# Mutating a minibinder against a DinB-like protein

The target is a DinB-like domain-containing protein from Bacillales.

Target sequence: MNAFFYKQFEITRGQLLQEVGGISSDIVDVQPEGFNNTIHWHVGHVLTVTEQFLFGFPKASTHLPEEYLQLFGNGTKPADWSGEVPSVEELVLQLKDQLVRMKDISDDFLAQPLAQPFHGLQTHGELASLSLSHESNHLGQLHAIKLVATRTGLHK

Starting binder: SKTFVELIQEMFFENGLNLAKFFEFAALEIIKRGVNLDDADELLQLFMDFFREQGLSEEQVEEFKQALKSYGDDSIVEYMKFFFGN

The two are predicted to dock like this:
């Protein structure tokens, strides 16, 4: 990955990690009215979907636990969780490791066509750009949950 | 040629705009006002309202508006539905 493109991933992930690191454990599983998910889910979802987009799309990477797809993949929600769910702290460590692994994605790989177009995107590099927007979206949404959950707590 | 996704990433990054802050703004506005995700003009207005809140001049807002519009209604709708849709 060229330095300019990697810098965008580094900045985006750094903001996510800083924001999540400042969130109290007592609000990570709160789902405020109007929101579809929790902070905990958004953290796992960024990790899981970024793994899908950047590391062998559409084939599943084996680097993350297989159950993450059922916990955090597209179409999942916290209300359906059963059994063990990894902590936010564990997910943060995996997010840090994932950023390091992104350095090894070659420019030649990013220039290669996708096996099939995905939402009109033609190359792995175009999909990587979508992954940046995807992470930015979930960072924005989890920060919105934090603001609302903290405001609600202050009224108590 | 550049995709709509790449336009958004470059527009925000090159102009010191924070895309995560845009998505936070959009999430709260959608909840407050019930923004129609099928309405390209409402979605475009979210971007323009955000640009104004970030202190962009009306000339800059208009320039960015025309850049976004140049990709057609389907592009902004598909982009926002990917993140906020069902």
């Amino acid at each position: 990955m060229n330095a300019f493109f990697y810098k965008q991933f580094e900045i985006t992930r750094g903001q996510l990690l800083q924001e999540v690191g400042g969130i109290s454990s007592d609000i990570v599983d709160v789902q405020p009215e109007g929101f579809n998910n929790t902070i905990h889910w958004h953290v796992g979802h960024v990790l899981t979907v970024t793994e899908q987009f950047l590391f062998g799309f559409p084939k599943a990477s084996t680097h993350l636990p297989e159950e993450y797809l059922q916990l955090f993949g597209n179409g999942t929600k916290p209300a359906d969780w059963s059994g063990e769910v990894p902590s936010v702290e564990e997910l943060v460590l995996q997010l840090k490791d994932q950023l390091v692994r992104m350095k090894d994605i070659s420019d030649d790989f990013l220039a290669q066509p996708l096996a099939q177009p995905f939402h009109g995107l033609q190359t792995h590099g175009e999909l990587a750009s979508l992954s940046l927007s995807h992470e930015s979206n979930h960072l924005g949404q989890l920060h919105a949950i934090k603001l609302v959950a903290t405001r609600t707590g202050l009224h108590k | 040629s550049k995709t709509f996704v790449e336009l958004i990433q470059e527009m925000f990054f090159e102009n010191g705009l924070n895309l995560a802050k845009f998505f936070e703004f959009a999430a709260l506005e959608i909840i407050k006002r019930g923004v129609n995700l099928d309405d390209a003009d409402e979605l475009l207005q979210l971007f323009m309202d955000f640009f104004r809140e970030q202190g962009l001049s009306e000339e800059q807002v208009e320039e960015f508006k025309q850049a976004l519009k140049s990709y057609g209604d389907d592009s902004i709708v598909e982009y926002m539905k990917f993140f906020f849709g069902n």

Every verdict on binding comes from a predicted interface score, and the structures too are computed rather than measured.

## The binder's first helix and its neighbors

The variant Thr3→Pro/Glu6→Asp/Gln9→Asn/Leu19→Ile ranks worse than the starting binder, our template. Asp6 and Asn9 add hydrogen bonds to target Ser129, but Asp6 keeps a negative charge beside target Glu126. Position 9 leaves target Leu132, and Ile19 only grazes target Ser133 and Ser136. Lost packing may outweigh the new bonds.

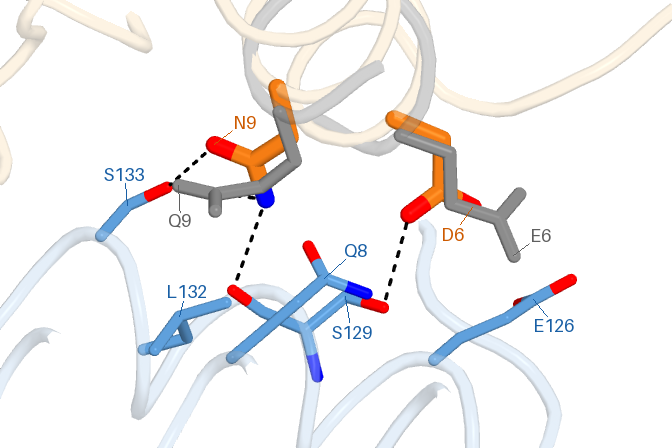
Gln9→Asn and Glu6→Asp, old side chains in gray and new in orange, with target Glu126, Ser129, Leu132 and Ser133 in blue. Throughout, dashed lines are the polar contacts of just the one model drawn; the text goes by what most predictions agree on, which may be fewer bonds.

Phe13→Tyr ranks about the same, so the template stays. Either ring rests against target Phe4 and Gln8, suggesting that this patch accommodates an extra hydroxyl without rewarding it.

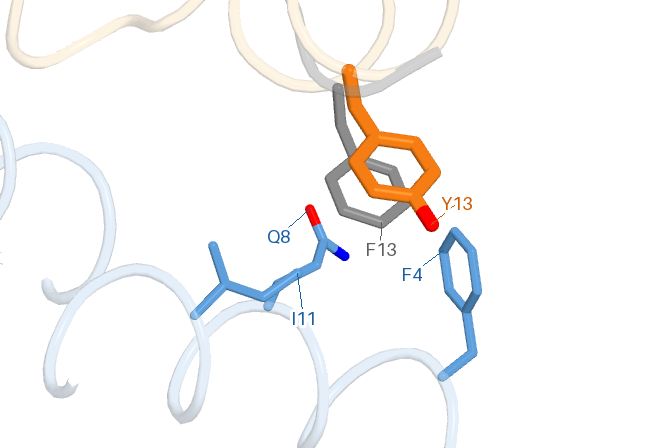
Phe13→Tyr with target Phe4, Gln8 and Ile11.

## Along the target helix from Glu126 to Leu147

With Thr3→Val/Phe23→Tyr/Glu24→Gln/Leu28→His, predicted affinity is far lower. Glu24, in the binder's second helix, lies against target Gly140, His143 and Ala144 and hydrogen-bonds to the histidine; neutral Gln24 merely brushes them. His28 also gives up leucine's contact with target Ala144. Loosening this patch is a plausible cause, though no mutation is isolated.

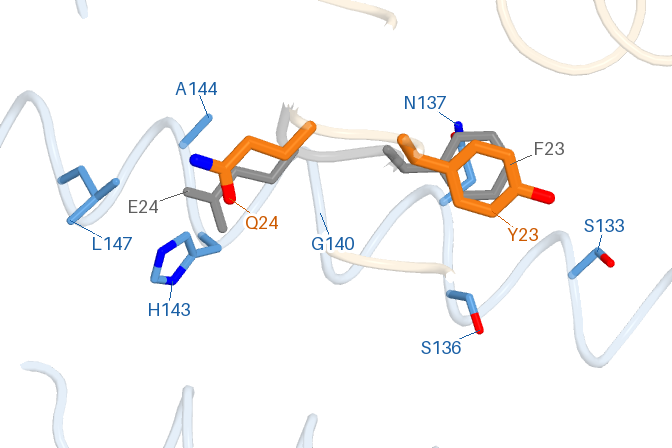
Phe23→Tyr and Glu24→Gln with target Ser136, Asn137, Gly140, His143 and Ala144.

Val5→Asn/Glu6→Pro/Glu24→Pro/Tyr79→Gln underperforms badly in silico. The model cannot place this binder reliably, so its contacts are unknown. Prolines may disrupt the first two helices, while the other mutations remove valine from target Ser129 and Leu130 and tyrosine from target Ser133.

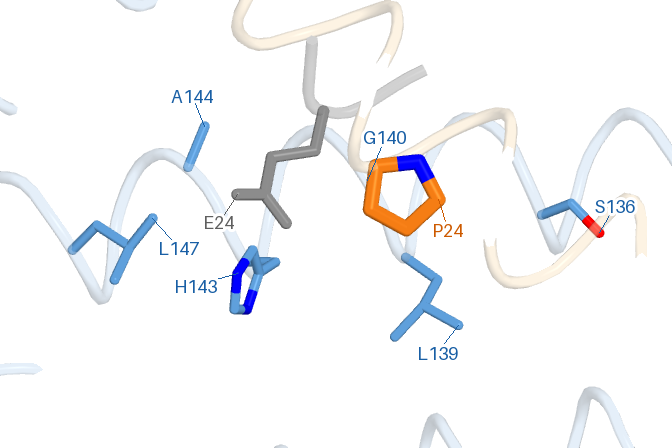
Glu24→Pro with target Gly140, His143 and Ala144.

Glu6→Met/Phe13→Tyr/Leu19→Ile/Ala20→Val is level with the template and is not kept. Met6 removes the like-charge pairing with target Glu126 but finds no lasting partner. Tyr13 and Ile19 make only faint contact, while Val20 keeps alanine's place against target Ser136 and Leu139. Small gains and losses may cancel.

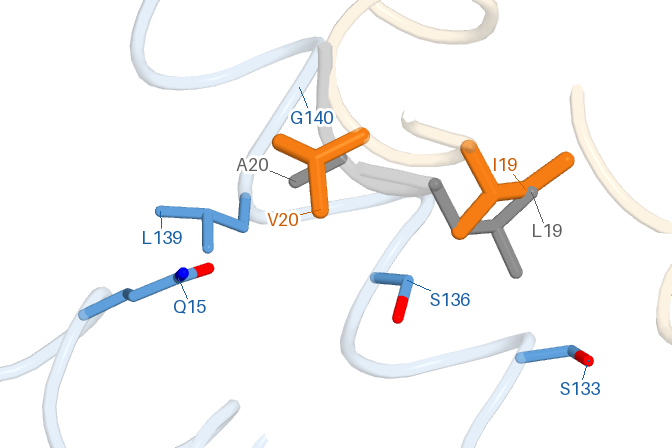
Ala20→Val and Leu19→Ile with target Ser133, Ser136 and Leu139.

Gln9→Asp/Leu19→Tyr/Glu24→Asp/Phe83→Ile is far less likely to bind, by the model, and yields no dependable placement. In the template, Gln9, Leu19 and Phe83 converge on target Ser133, and the Phe83 ring also covers target His134 and Asn137. Reshaping that cluster while shortening Glu24 probably disturbs too much at once.

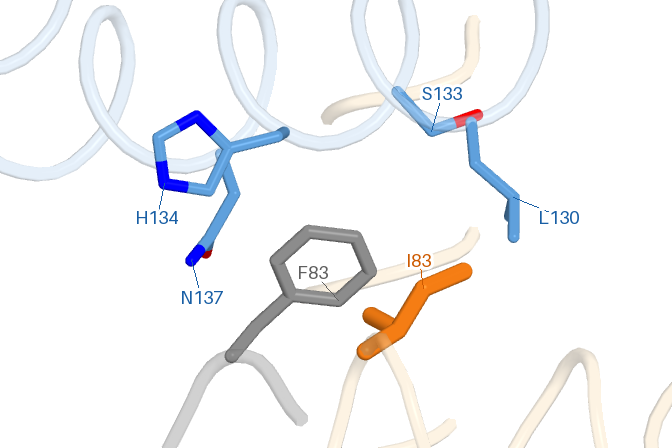
Phe83→Ile with target Leu130, Ser133, His134 and Asn137.

## The second helix and its surroundings

Ile31→Val leaves predicted affinity essentially unchanged, and the template stands. Isoleucine reaches target Gly34 and Phe35, whereas the shorter valine holds no consistent contact. That patch appears dispensable for this binder.

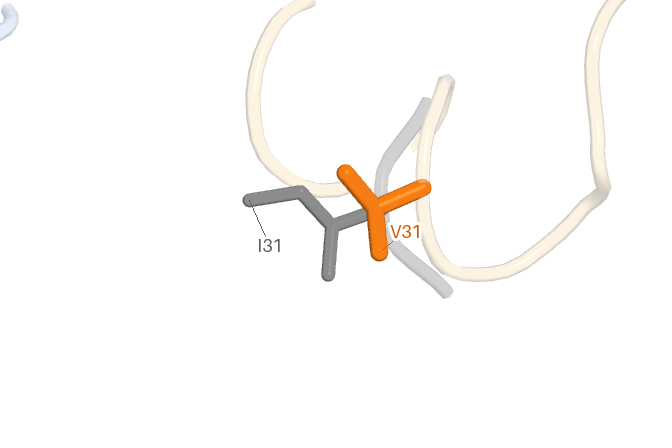
Ile31→Val, with the old binder overlaid on the new pose and no target residue near enough to draw.

Ala27→Met outperforms the template in silico and replaces it. Alanine scarcely reaches target Gln141 from the second helix, but methionine settles against it. The long, flexible side chain probably fills a gap, and as the only mutation it earns the credit.

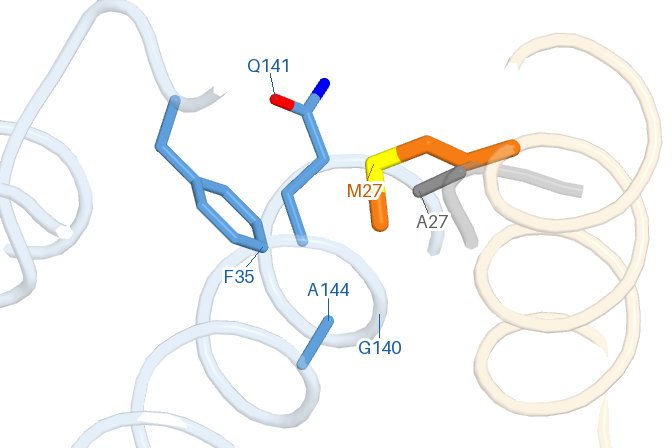
Ala27→Met with target Phe35, Gly140, Gln141 and Ala144.

Added to the Met27 template, Gln9→Asn/Lys21→Tyr/Ile31→Val/Asp74→Glu is superior by the score, and all four mutations carry forward. Tyr21 lies against target His143, where lysine had no stable partner. Asn9 preserves the contact with target Leu132 and the hydrogen bond to target Ser133, and also bonds to the backbone of target Ser129. Val31 and Glu74 stay off the target.

Elsewhere, binder Glu10 meets target Phe4, and binder Asn18 hydrogen-bonds to target Gln15. Aromatic packing at 21 and polar contact at 9 are plausible contributors, but neither is tested alone, and Asn9 also appears in the lower-ranking first variant.

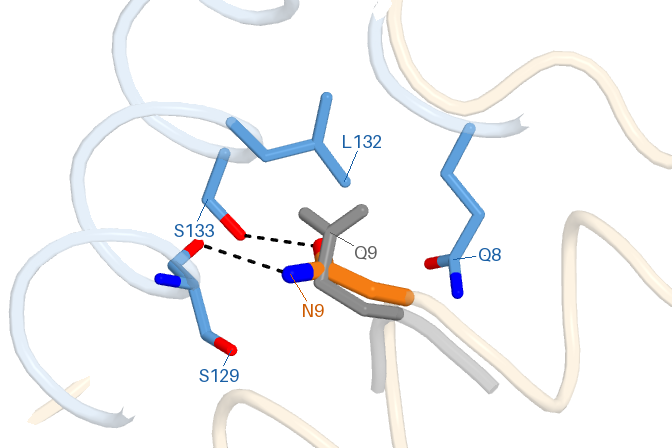
Gln9→Asn with target Ser129, Leu132 and Ser133.

## Facing target Ser136 and Leu139

Ala20→Leu ranks far worse than this new template. Alanine's methyl group sits against target Ser136 and Leu139; leucine keeps the latter but trades the serine for target Gln15. Binder Tyr21 loses target His143, and binder Glu10 and Glu14 lose target Phe4, suggesting that the extra bulk shifts the whole binder.

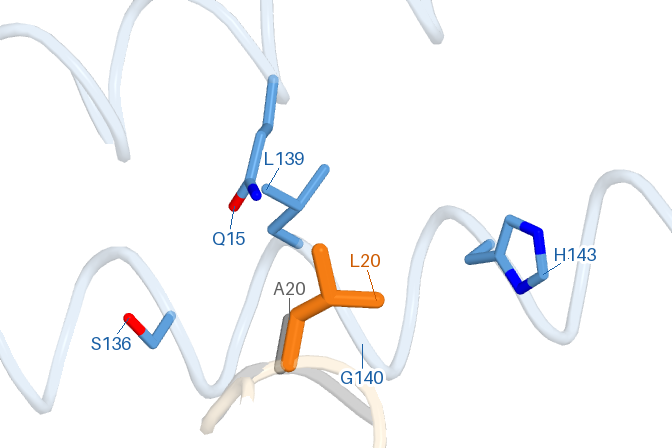
Ala20→Leu with target Gln15, Ser136 and Leu139.

Thr3→Lys/Glu10→Met/Ala20→Ile/Phe82→Trp has much lower predicted affinity, with no trustworthy pose to interpret. Crowding is possible both at position 20 and in the fifth helix, where tryptophan replaces a smaller ring nestled among target Phe118, His119 and Leu130.

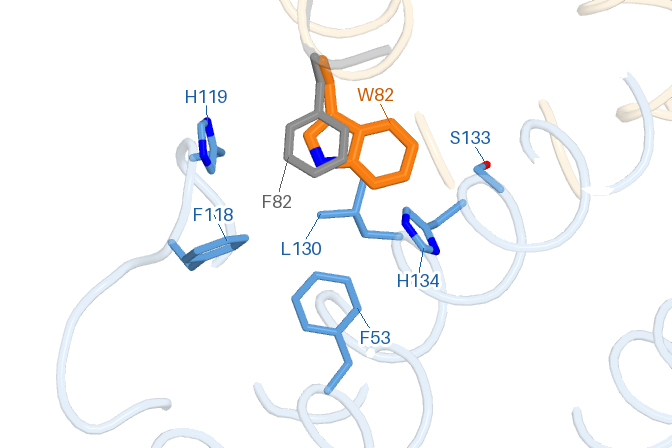
Phe82→Trp, overlaid on the template's pose, with target Phe53, Phe118, His119 and Leu130.

Ala20→Thr is far inferior by the score. Threonine retains target Leu139 but loses target Ser136, while binder Tyr21 and Tyr79 part from target His143 and Ser133, respectively. Its branched, polar side chain may fit poorly where the helices approach closely.

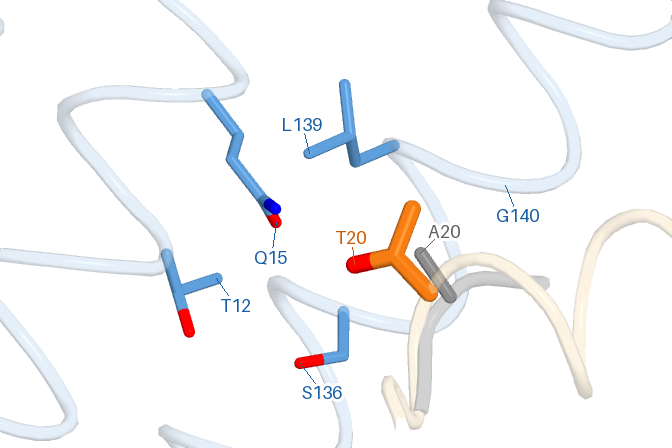
Ala20→Thr with target Gln15, Ser136 and Leu139.

For Glu6→Gln/Phe13→Tyr/Ala20→Val/Phe84→Ile, predicted affinity falls steeply. Val20 keeps alanine's partners and adds target Gln15, Tyr13 loses the template's contacts with target Lys7 and Ile11, and Gln6 and Ile84 only skim the surface. Val20 and Tyr13 were tolerated together in a variant of the starting binder, so their cost, if any, may depend on the surrounding sequence.

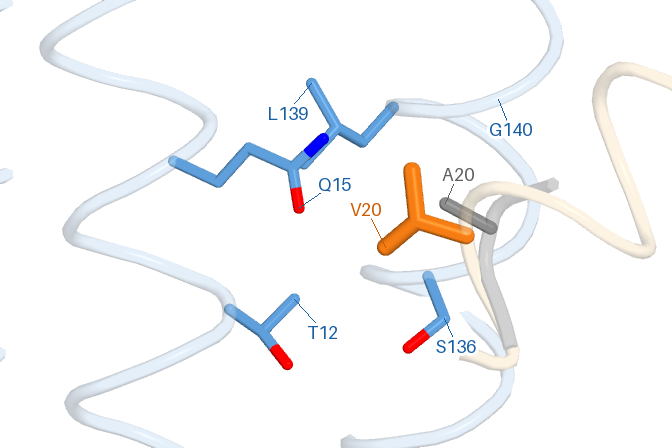
Ala20→Val with target Gln15, Ser136 and Leu139.

## The target's N-terminal helix and the interface edges

Phe13→Glu underperforms the template by a wide margin in silico. The ring spans target Phe4, Lys7, Gln8 and Ile11, while glutamate retains only Phe4, and binder Glu10 and Glu14 lose their hold on that residue. Despite the nearby lysine, this patch seems to favor a broad nonpolar surface over a negative charge.

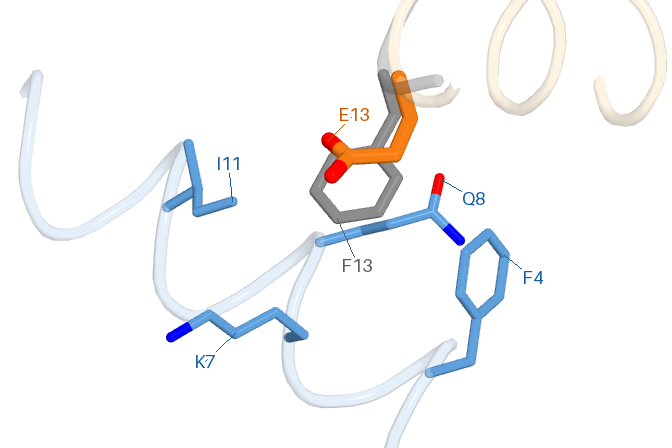
Phe13→Glu with target Phe4, Lys7, Gln8 and Ile11.

Phe84→Gln makes no real difference to the ranking and is not adopted. In the template, this fifth-helix ring only brushes target Asn137, and glutamine finds no regular partner, so there is apparently little to lose.

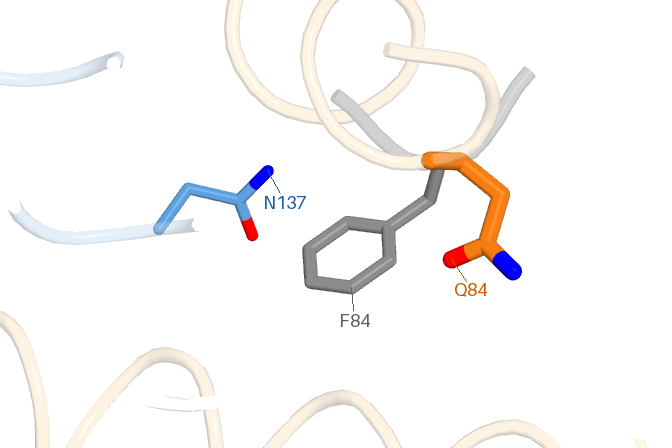
Phe84→Gln with target Asn137.

Asn18→Leu is about as likely to bind as the template, by the model, and is set aside. This loop residue exchanges a hydrogen bond to target Gln15 for nonpolar contact with the same residue, seemingly an even trade.

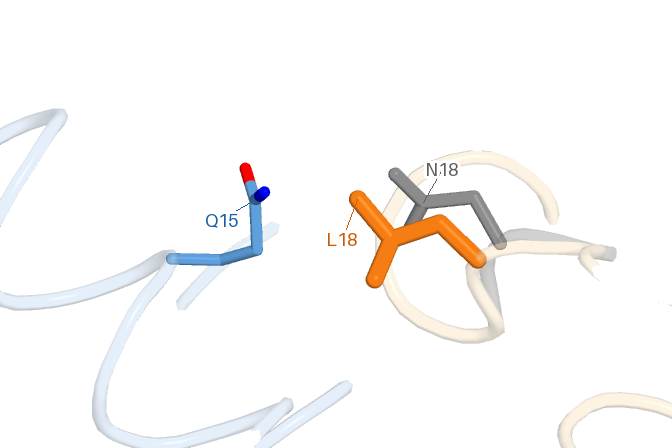
Asn18→Leu with target Gln15.

## The whole interface

The best design carries Gln9→Asn/Lys21→Tyr/Ala27→Met/Ile31→Val/Asp74→Glu. It ranks better than the start, and its interface is predicted with confidence.

Final binder: SKTFVELINEMFFENGLNLAYFFEFAMLEIVKRGVNLDDADELLQLFMDFFREQGLSEEQVEEFKQALKSYGDESIVEYMKFFFGN

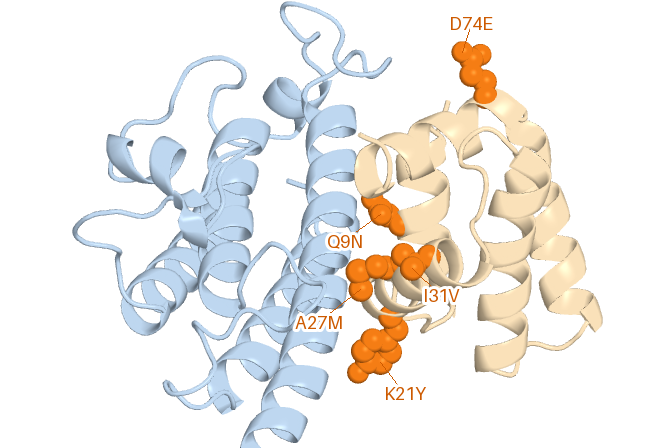
The final complex, with the target pale blue, the binder pale orange and side chains that differ from the start as orange spheres.

The predictions favor a binder that lies closely along the target helix from Glu126 to Leu147. Single mutations give the clearest guidance: an aromatic ring at binder position 13 for the patch around target Phe4, a small alanine at 20 against target Ser136 and Leu139, and methionine's reach at 27 toward target Gln141.

Combined mutations give less certain support to binder Asn9 bonding with target Ser129 and Ser133, and to binder Tyr21 and Glu24 engaging target His143. The best design also keeps aromatic Tyr79, Phe82 and Phe83 around target Leu130, Ser133 and His134. Binder positions 18, 31 and 84 tolerate the single substitutions tried.

The predictions argue against leucine or threonine at 20, glutamate at 13 and, more tentatively, prolines within the contacting helices. Extra side-chain volume appears to help where there is a gap to fill and to hurt where the helices already meet.